# Reading an antibody interface on a KaiB family protein

The surface covered by this antibody Fv ran across strands, two helical stretches and neighbouring loops of a circadian clock KaiB family protein from Phenylobacterium terrae. It mixed acidic and basic side chains with exposed hydrophobic ones. All structures and binding outcomes here were computed, not measured.

Target sequence: MAGAPAPPLDLRLYVAGDSAGARRARENLQRLRTHLPAGSAVEVVDVLVEPGLAEAAGILATPTLSDDGHDPPRRIVGDLSDLDRVMDFFGLAPREAGE

Starting design: VH: QVQLVQSGAEVKKPGSSVKVSCKASGGTFRSYEIGWVRQAPGQGLEWVGSVRPIPDYTNYARKFQGRVTITADKSSNIAYMELTSLRFEDTAVYYCARKRKTISINDNPASSFALYVWGQGTTVTVSS VL: QSALTQPPSASGSPGQSVTISCTGTYNDIGYYNFVSWYQQHAGKVPKLMIFEVSKRPSGVPDRFSGSKSGNTASLTVSGLQAEDEADYYCSSFNVSERTVVFGGGTKLTVL

Here is the predicted structure of the unmutated complex.
Amino acid sequence: MAGAPAPPLDLRLYVAGDSAGARRARENLQRLRTHLPAGSAVEVVDVLVEPGLAEAAGILATPTLSDDGHDPPRRIVGDLSDLDRVMDFFGLAPREAGE
Amino acid sequence: QVQLVQSGAEVKKPGSSVKVSCKASGGTFRSYEIGWVRQAPGQGLEWVGSVRPIPDYTNYARKFQGRVTITADKSSNIAYMELTSLRFEDTAVYYCARKRKTISINDNPASSFALYVWGQGTTVTVSS
Amino acid sequence: QSALTQPPSASGSPGQSVTISCTGTYNDIGYYNFVSWYQQHAGKVPKLMIFEVSKRPSGVPDRFSGSKSGNTASLTVSGLQAEDEADYYCSSFNVSERTVVFGGGTKLTVL
Repeated sequence: MAGAPAPPLDLRLYVAGDSAGARRARENLQRLRTHLPAGSAVEVVDVLVEPGLAEAAGILATPTLSDDGHDPPRRIVGDLSDLDRVMDFFGLAPREAGE
Repeated sequence: QVQLVQSGAEVKKPGSSVKVSCKASGGTFRSYEIGWVRQAPGQGLEWVGSVRPIPDYTNYARKFQGRVTITADKSSNIAYMELTSLRFEDTAVYYCARKRKTISINDNPASSFALYVWGQGTTVTVSS
Repeated sequence: QSALTQPPSASGSPGQSVTISCTGTYNDIGYYNFVSWYQQHAGKVPKLMIFEVSKRPSGVPDRFSGSKSGNTASLTVSGLQAEDEADYYCSSFNVSERTVVFGGGTKLTVL
């Protein structure tokens, strides 16, 4: 596993509307996307648009990035500003030629 | 690449029920929304409802509330739509479709209700 | 019947442009940017042409463009070709009903 390509992820970013925190989280998600394994899926869910989905998922705070491909989902709360922490949390390692 | 393959045509009597299946092949749809759209002969597209396997969340169009049940089996990658108390007006092609999944690196991820991948359709005929 | 109003038909000659309108309420179209457009040739399954008002999926030619103003969305097909003859459906997400809605469809004829 450590020396093999990471498996694809199914990620959801839960945000509330268009607040400054939501905008920062969206921007940082774009930076994260360049590090995701091939075949990964990314979705943004606005809890104001889909409150029932957020409730069913048990989302208690926004922004929250959730790995919904995992059972149970793995989640990190915040605007994703510490990209290295986020990558470490989801088991993403920089792809390296000297593996 | 994910394809959606639906169950075969059905002929049903009024008052009965139908259960249409939609299998994803070439991948998984555990976290993806599967929507159902129908089209009566010579008519337009009509939303029926949807399911997300995780967190097992469903949404039904108001017109179908109480008559439709949409489910998904995460392990088999099969979604189902069951419509009960069938009427002649329920004669239609029923499509399953999947929400757009991946956008290019230059696009911002966003909530979207667009249906990118469509099944081939299942014809349901309600006839006496 | 359908929550979104489209003209039942539209036509143009090869090389011309045609615009198809899709009108709803503020709750249908004006509040959010979730308008999509689908092309359906006779006997075929629908194909997504436009999403999020104006974005094109990979493989859709740039002569298909979308926009909205207020509660009206528009699909413009420029440089009309015979293969563009099809039915076109708009869709959106209604804020208050929290559900997907479709237009009644427009039959585009290339003369």

Antibody residues are labelled heavy or light and numbered sequentially along each chain, and unlabelled residues belong to the target. Each step was compared with the parent sequence, the best design up to that point. Substitutions came in pairs, so neither member could be judged alone.

## 1. Heavy S31→T and heavy S111→Y

Of the parent sequence and the variant with heavy S31→T and heavy S111→Y, the better predicted binder was the variant. In CDR-H3, serine had hydrogen-bonded to the backbone of V44 and D46. Tyrosine instead lay against V44, V45, D46 and V49 and hydrogen-bonded to E50, its ring and hydroxyl plausibly suiting this mixed greasy and acidic patch.

In CDR-H1, threonine kept the hydrogen bond to D10 and added contact with D68, though a backbone bond to R12 was lost. Both substitutions were carried forward.

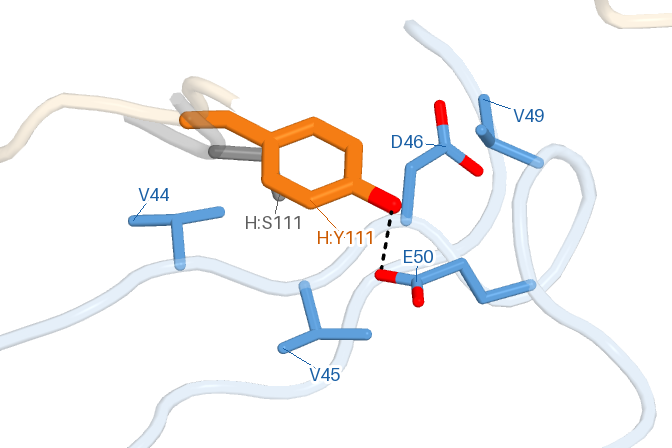
Heavy S111→Y beside V44, V45, D46, V49 and E50, with the old side chain gray, the new one orange and target residues blue. Here and below, any dashes link polar atoms that lie close in one sampled model; the text follows the consensus of the predictions, so the two can differ.

## 2. Heavy R52→Y and heavy D107→Q

With heavy R52→Y and heavy D107→Q engineered in, the target was predicted to find an essentially unchanged partner. The CDR-H2 arginine had formed salt bridges with E43 and E50, but sat near the like charge of R12. Tyrosine hydrogen-bonded to E50 and still touched L53, so lost attraction and relieved repulsion may have cancelled. In CDR-H3, heavy Q107 kept the backbone hydrogen bond to R33. The parent sequence stayed.

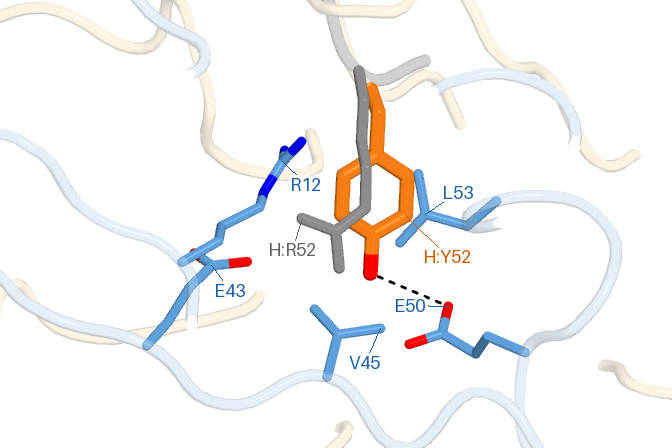
Heavy R52→Y with R12, E43, V45, E50 and L53.

## 3. Heavy S104→R and heavy F113→Y

Heavy S104→R with heavy F113→Y, both in CDR-H3, likely made a far looser binder in the prediction. Serine had made a backbone hydrogen bond to R33, whereas arginine found no lasting contact, perhaps disfavoured by the nearby positive charge. Phenylalanine had rested on V49 and E50; tyrosine gained a hydrogen bond to E50 but left V49. Heavy T31 also lost its bond to D10. The pair was dropped.

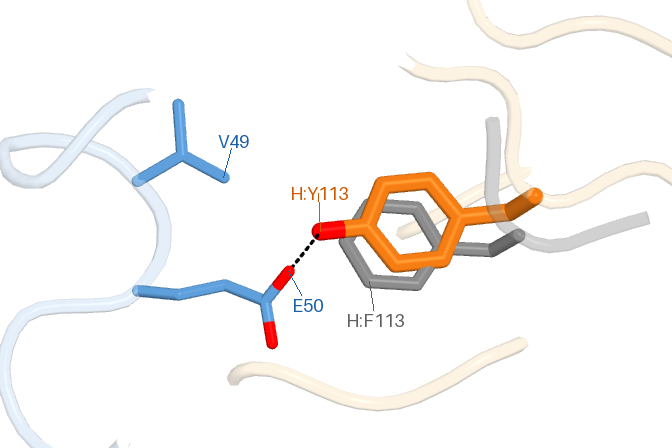
Heavy F113→Y with V49 and E50.

## 4. Heavy Y111→D and light Y32→F

Between the parent sequence and the variant with heavy Y111→D and light Y32→F, the prediction favoured the parent, which was kept. Aspartate held none of the contacts that tyrosine had made from V44 to E50. A short, negative side chain was presumably a poor match for valines flanked by D46 and E50. In CDR-L1, phenylalanine touched V49 as tyrosine had.

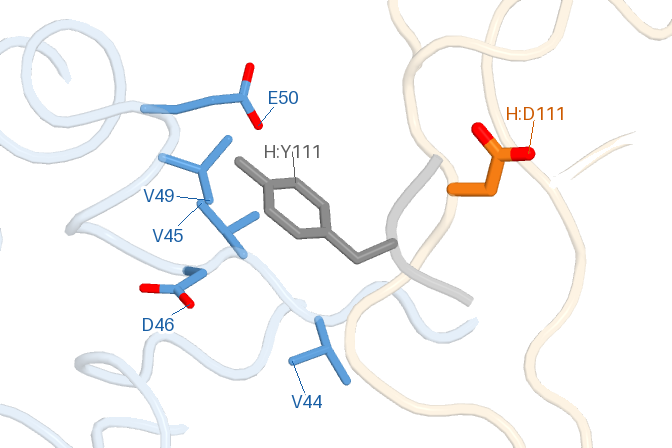
Heavy Y111→D with V44, V45, D46, V49 and E50.

## 5. Heavy Y57→M and light F34→S

Given heavy Y57→M and light F34→S, the target was expected to find a looser partner. In CDR-H2, methionine covered the same helical residues as tyrosine: G52, L53 and A56. In CDR-L1, the small serine gave up the ring's contact with V49, which may have left that valine less well buried. The antibody also shifted on the target, complicating any local explanation. Neither substitution was kept.

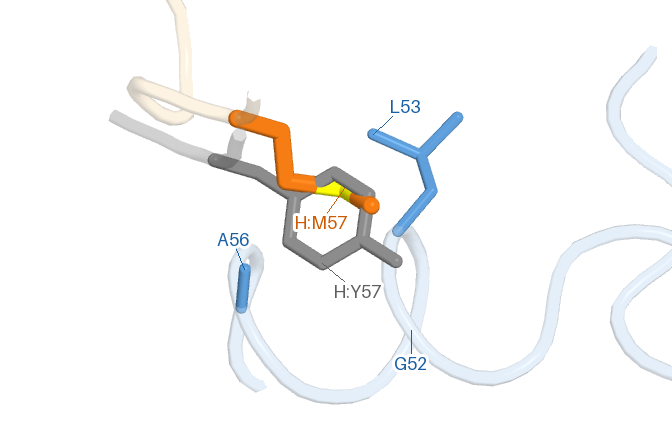
Heavy Y57→M with G52, L53 and A56.

## 6. Heavy P55→L and heavy F113→Y

Heavy P55→L with heavy F113→Y made the modelled binding far looser than that of the parent sequence, which stayed. The CDR-H2 proline had fitted against L53, A56 and A57. Leucine lost A56, and probably some of the rigidity that proline lends a loop. As in step 3, heavy Y113 traded V49 for a hydrogen bond to E50, and heavy T31 let go of D10. Two large losses sharing this tyrosine cast suspicion on it.

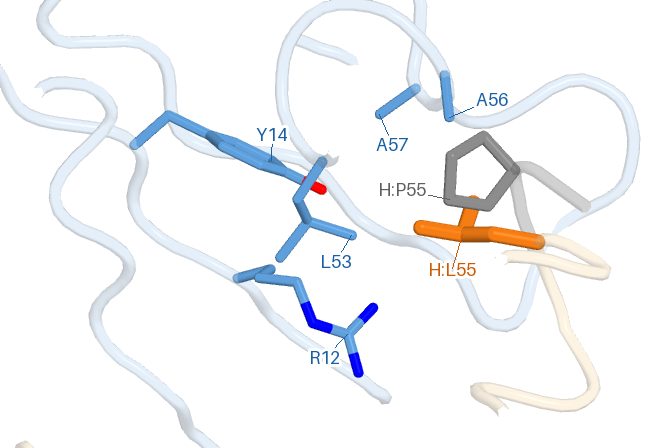
Heavy P55→L with R12, Y14, L53, A56 and A57.

## 7. Heavy S104→W and heavy F113→W

Of the parent sequence and the variant with heavy S104→W and heavy F113→W, the parent was the better computed binder and was retained. Heavy W104 replaced the backbone bond to R33 with broad packing on L29, Q30, R33, L36 and V42. Heavy W113 touched E50 but no longer V49. The added hydrophobic contact did not translate into a gain, possibly because two bulky rings disturbed the fit of CDR-H3.

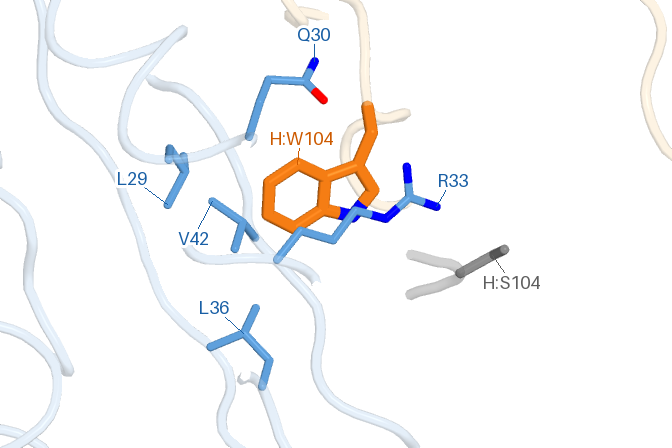
Heavy S104→W with L29, Q30, R33, L36 and V42, the old binder laid onto the new pose.

## 8. Heavy D107→N and light R98→L

Once heavy D107→N and light R98→L were introduced, the target was predicted to find a looser partner. Asparagine preserved the backbone bond to R33. In CDR-L3, arginine had leaned on P51, while leucine only grazed V49. Elsewhere, heavy T31 lost D68 and heavy K101 lost A41. These small changes did not clearly explain the outcome, and the pair was set aside.

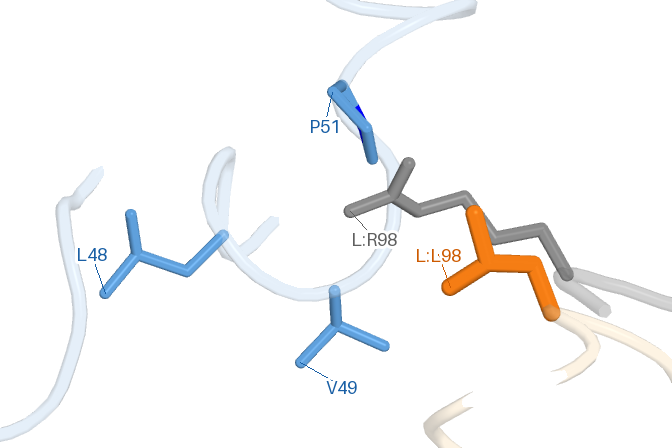
Light R98→L with L48, V49 and P51.

## 9. Heavy D107→Y and light F93→Y

Heavy D107→Y with light F93→Y likely gave a looser binder, according to the model, so the parent sequence stood. Both positions kept their contacts: the backbone bond to R33 and, in CDR-L3, the ring against V49. Farther away, heavy T31 lost its hydrogen bond to D10 and heavy K101 left A41. Any cost may therefore have been indirect.

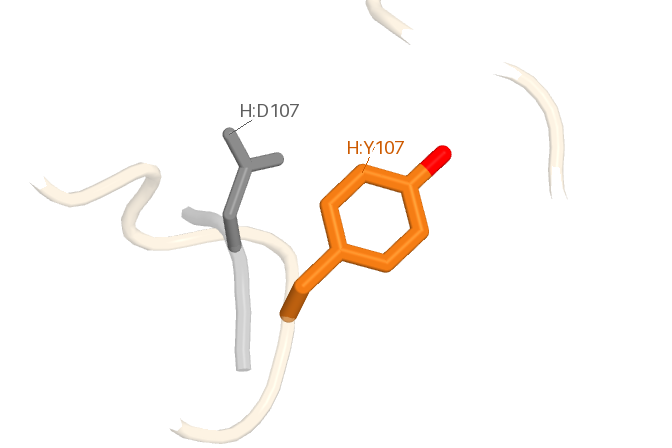
Heavy D107→Y, with no target residue near enough to be drawn.

## 10. Heavy I105→S and light R98→S

Of the parent sequence and the variant with heavy I105→S and light R98→S, neither was the clearly better predicted binder. The CDR-H3 isoleucine had lain on R33 and T34, whereas serine merely brushed R33. Light S98 gave up P51 altogether. Both contacts thus appeared dispensable, which also argued against blaming step 8 on the loss of P51. The parent was kept.

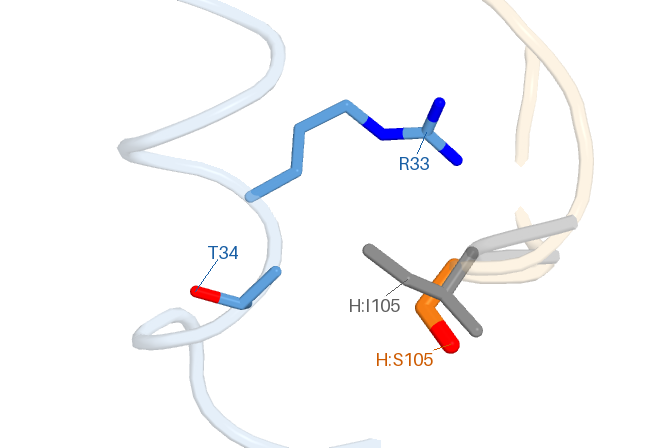
Heavy I105→S with R33 and T34.

## 11. Heavy A110→G and light R98→Y

With heavy A110→G and light R98→Y built in, the target was expected to find much the same partner. The CDR-H3 alanine had only skimmed E43 and V44, so glycine removed little. Light Y98 kept P51 and added V49, and heavy Y111 gained a hydrogen bond to the backbone of D46. These additions brought no evident benefit, and the parent sequence remained.

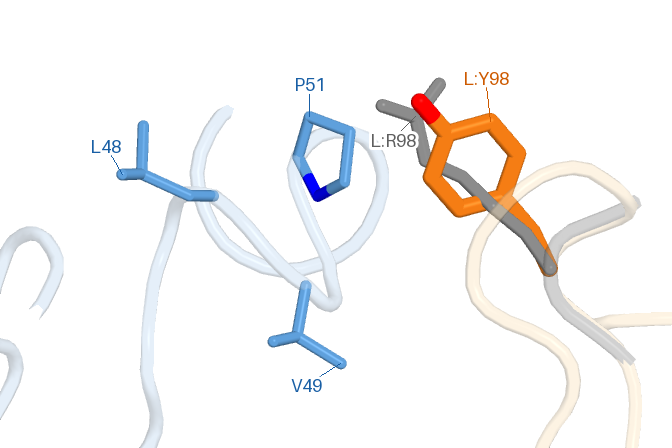
Light R98→Y with L48, V49 and P51.

## 12. Heavy F113→R and light F93→S

Heavy F113→R with light F93→S made the antibody a far looser predicted binder. Arginine formed a salt bridge with E50, but both rings that had touched V49 were gone, and serine made no stable contact. The antibody shifted, and heavy T102 lost its backbone pairing with V42. One new charge pair apparently could not replace the aromatic packing. The variant was discarded.

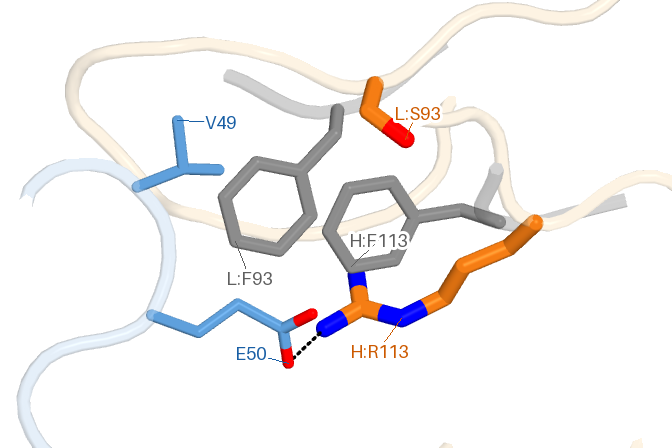
Heavy F113→R and light F93→S with V49 and E50.

## 13. Heavy Y57→W and light Y32→F

Between the parent sequence and the variant with heavy Y57→W and light Y32→F, the modelled advantage lay with the parent, which was retained. Tryptophan still covered G52, L53 and A56, and phenylalanine still met V49. The contacts offered no explanation, although both substitutions removed a tyrosine hydroxyl.

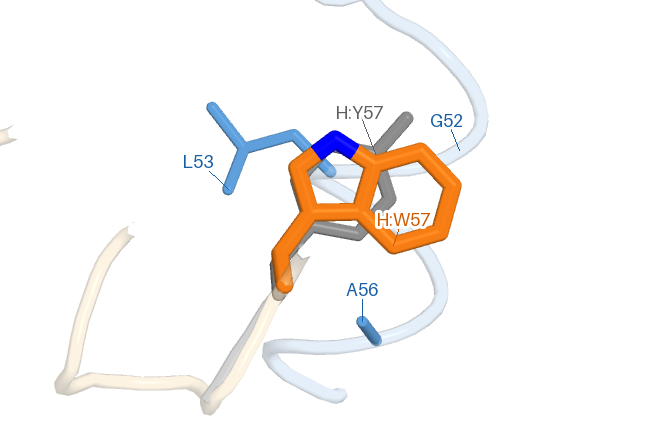
Heavy Y57→W with G52, L53 and A56.

## 14. Heavy Y57→R and heavy Y111→D

If given heavy Y57→R and heavy Y111→D, the antibody was predicted to be a far looser partner. The complex could not be modelled reliably, so no new contacts could be assigned. Charges had replaced two tyrosines, one on G52, L53 and A56 and one spanning V44 to E50, plausibly removing two anchors at once. The parent sequence stayed.

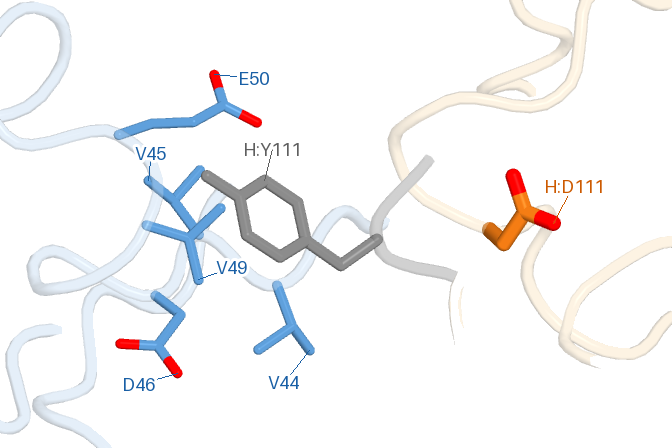
Heavy Y111→D with V44, V45, D46, V49 and E50.

## 15. Heavy N108→K and heavy A110→G

Heavy N108→K with heavy A110→G, both in CDR-H3, likely made a tighter binder in the prediction. Asparagine had hydrogen-bonded to Q30, whereas lysine only grazed Q30 and R33, and glycine barely reached V44. These contacts did not explain the gain, though a change in loop conformation was one possibility. The glycine had brought no gain with a different partner in step 11, but lysine was never tried alone. Both were carried forward.

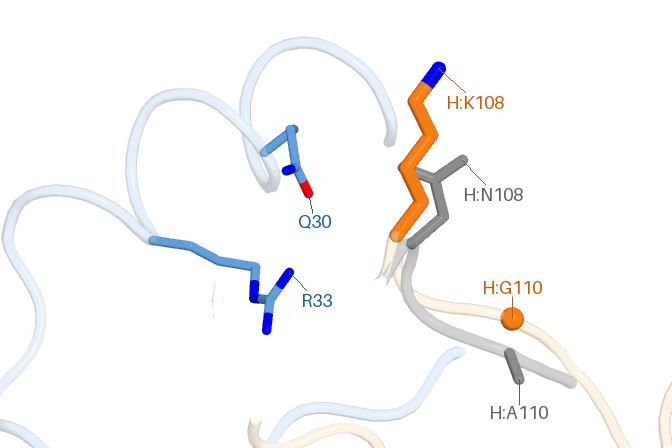
Heavy N108→K and heavy A110→G with Q30 and R33.

## The resulting design

The best design carried heavy S31→T, S111→Y, N108→K and A110→G on an unchanged light chain. It was predicted to bind far better than the starting design, with a confidently modelled interface.

Final sequence: VH: QVQLVQSGAEVKKPGSSVKVSCKASGGTFRTYEIGWVRQAPGQGLEWVGSVRPIPDYTNYARKFQGRVTITADKSSNIAYMELTSLRFEDTAVYYCARKRKTISINDKPGYSFALYVWGQGTTVTVSS VL: QSALTQPPSASGSPGQSVTISCTGTYNDIGYYNFVSWYQQHAGKVPKLMIFEVSKRPSGVPDRFSGSKSGNTASLTVSGLQAEDEADYYCSSFNVSERTVVFGGGTKLTVL

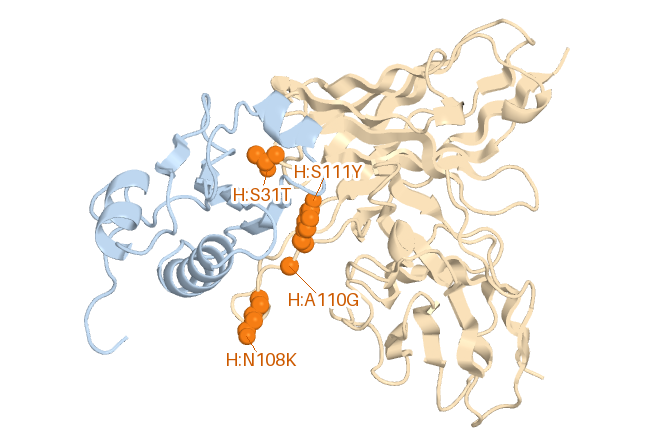
The whole final complex, with the target pale blue, the binder pale orange and side chains that differ from the start as orange spheres.

## What this target wanted

The predictions favoured aromatic side chains around V49 and E50: heavy Y111, with its ring on the valines and a hydrogen bond to E50, heavy F113, and light Y32, F34 and F93. Every variant replacing heavy F113 fared worse, although the final model showed that ring on E50 alone, so its V49 contact was probably not the whole reason.

They also favoured keeping heavy P55 and Y57 on the helix from G52 to A57, a small hydroxyl side chain at heavy 31 for D10, and the CDR-H3 backbone bonds to R33 and V42. Heavy K108 and G110 were favoured as a pair, while heavy 52, heavy 105 and light 98 each tolerated some change.

The predictions counselled against charges at heavy 57, 111 and 113, bulk at heavy 104, and serine in place of the rings around V49. Since substitutions were always paired, these preferences remained inferences.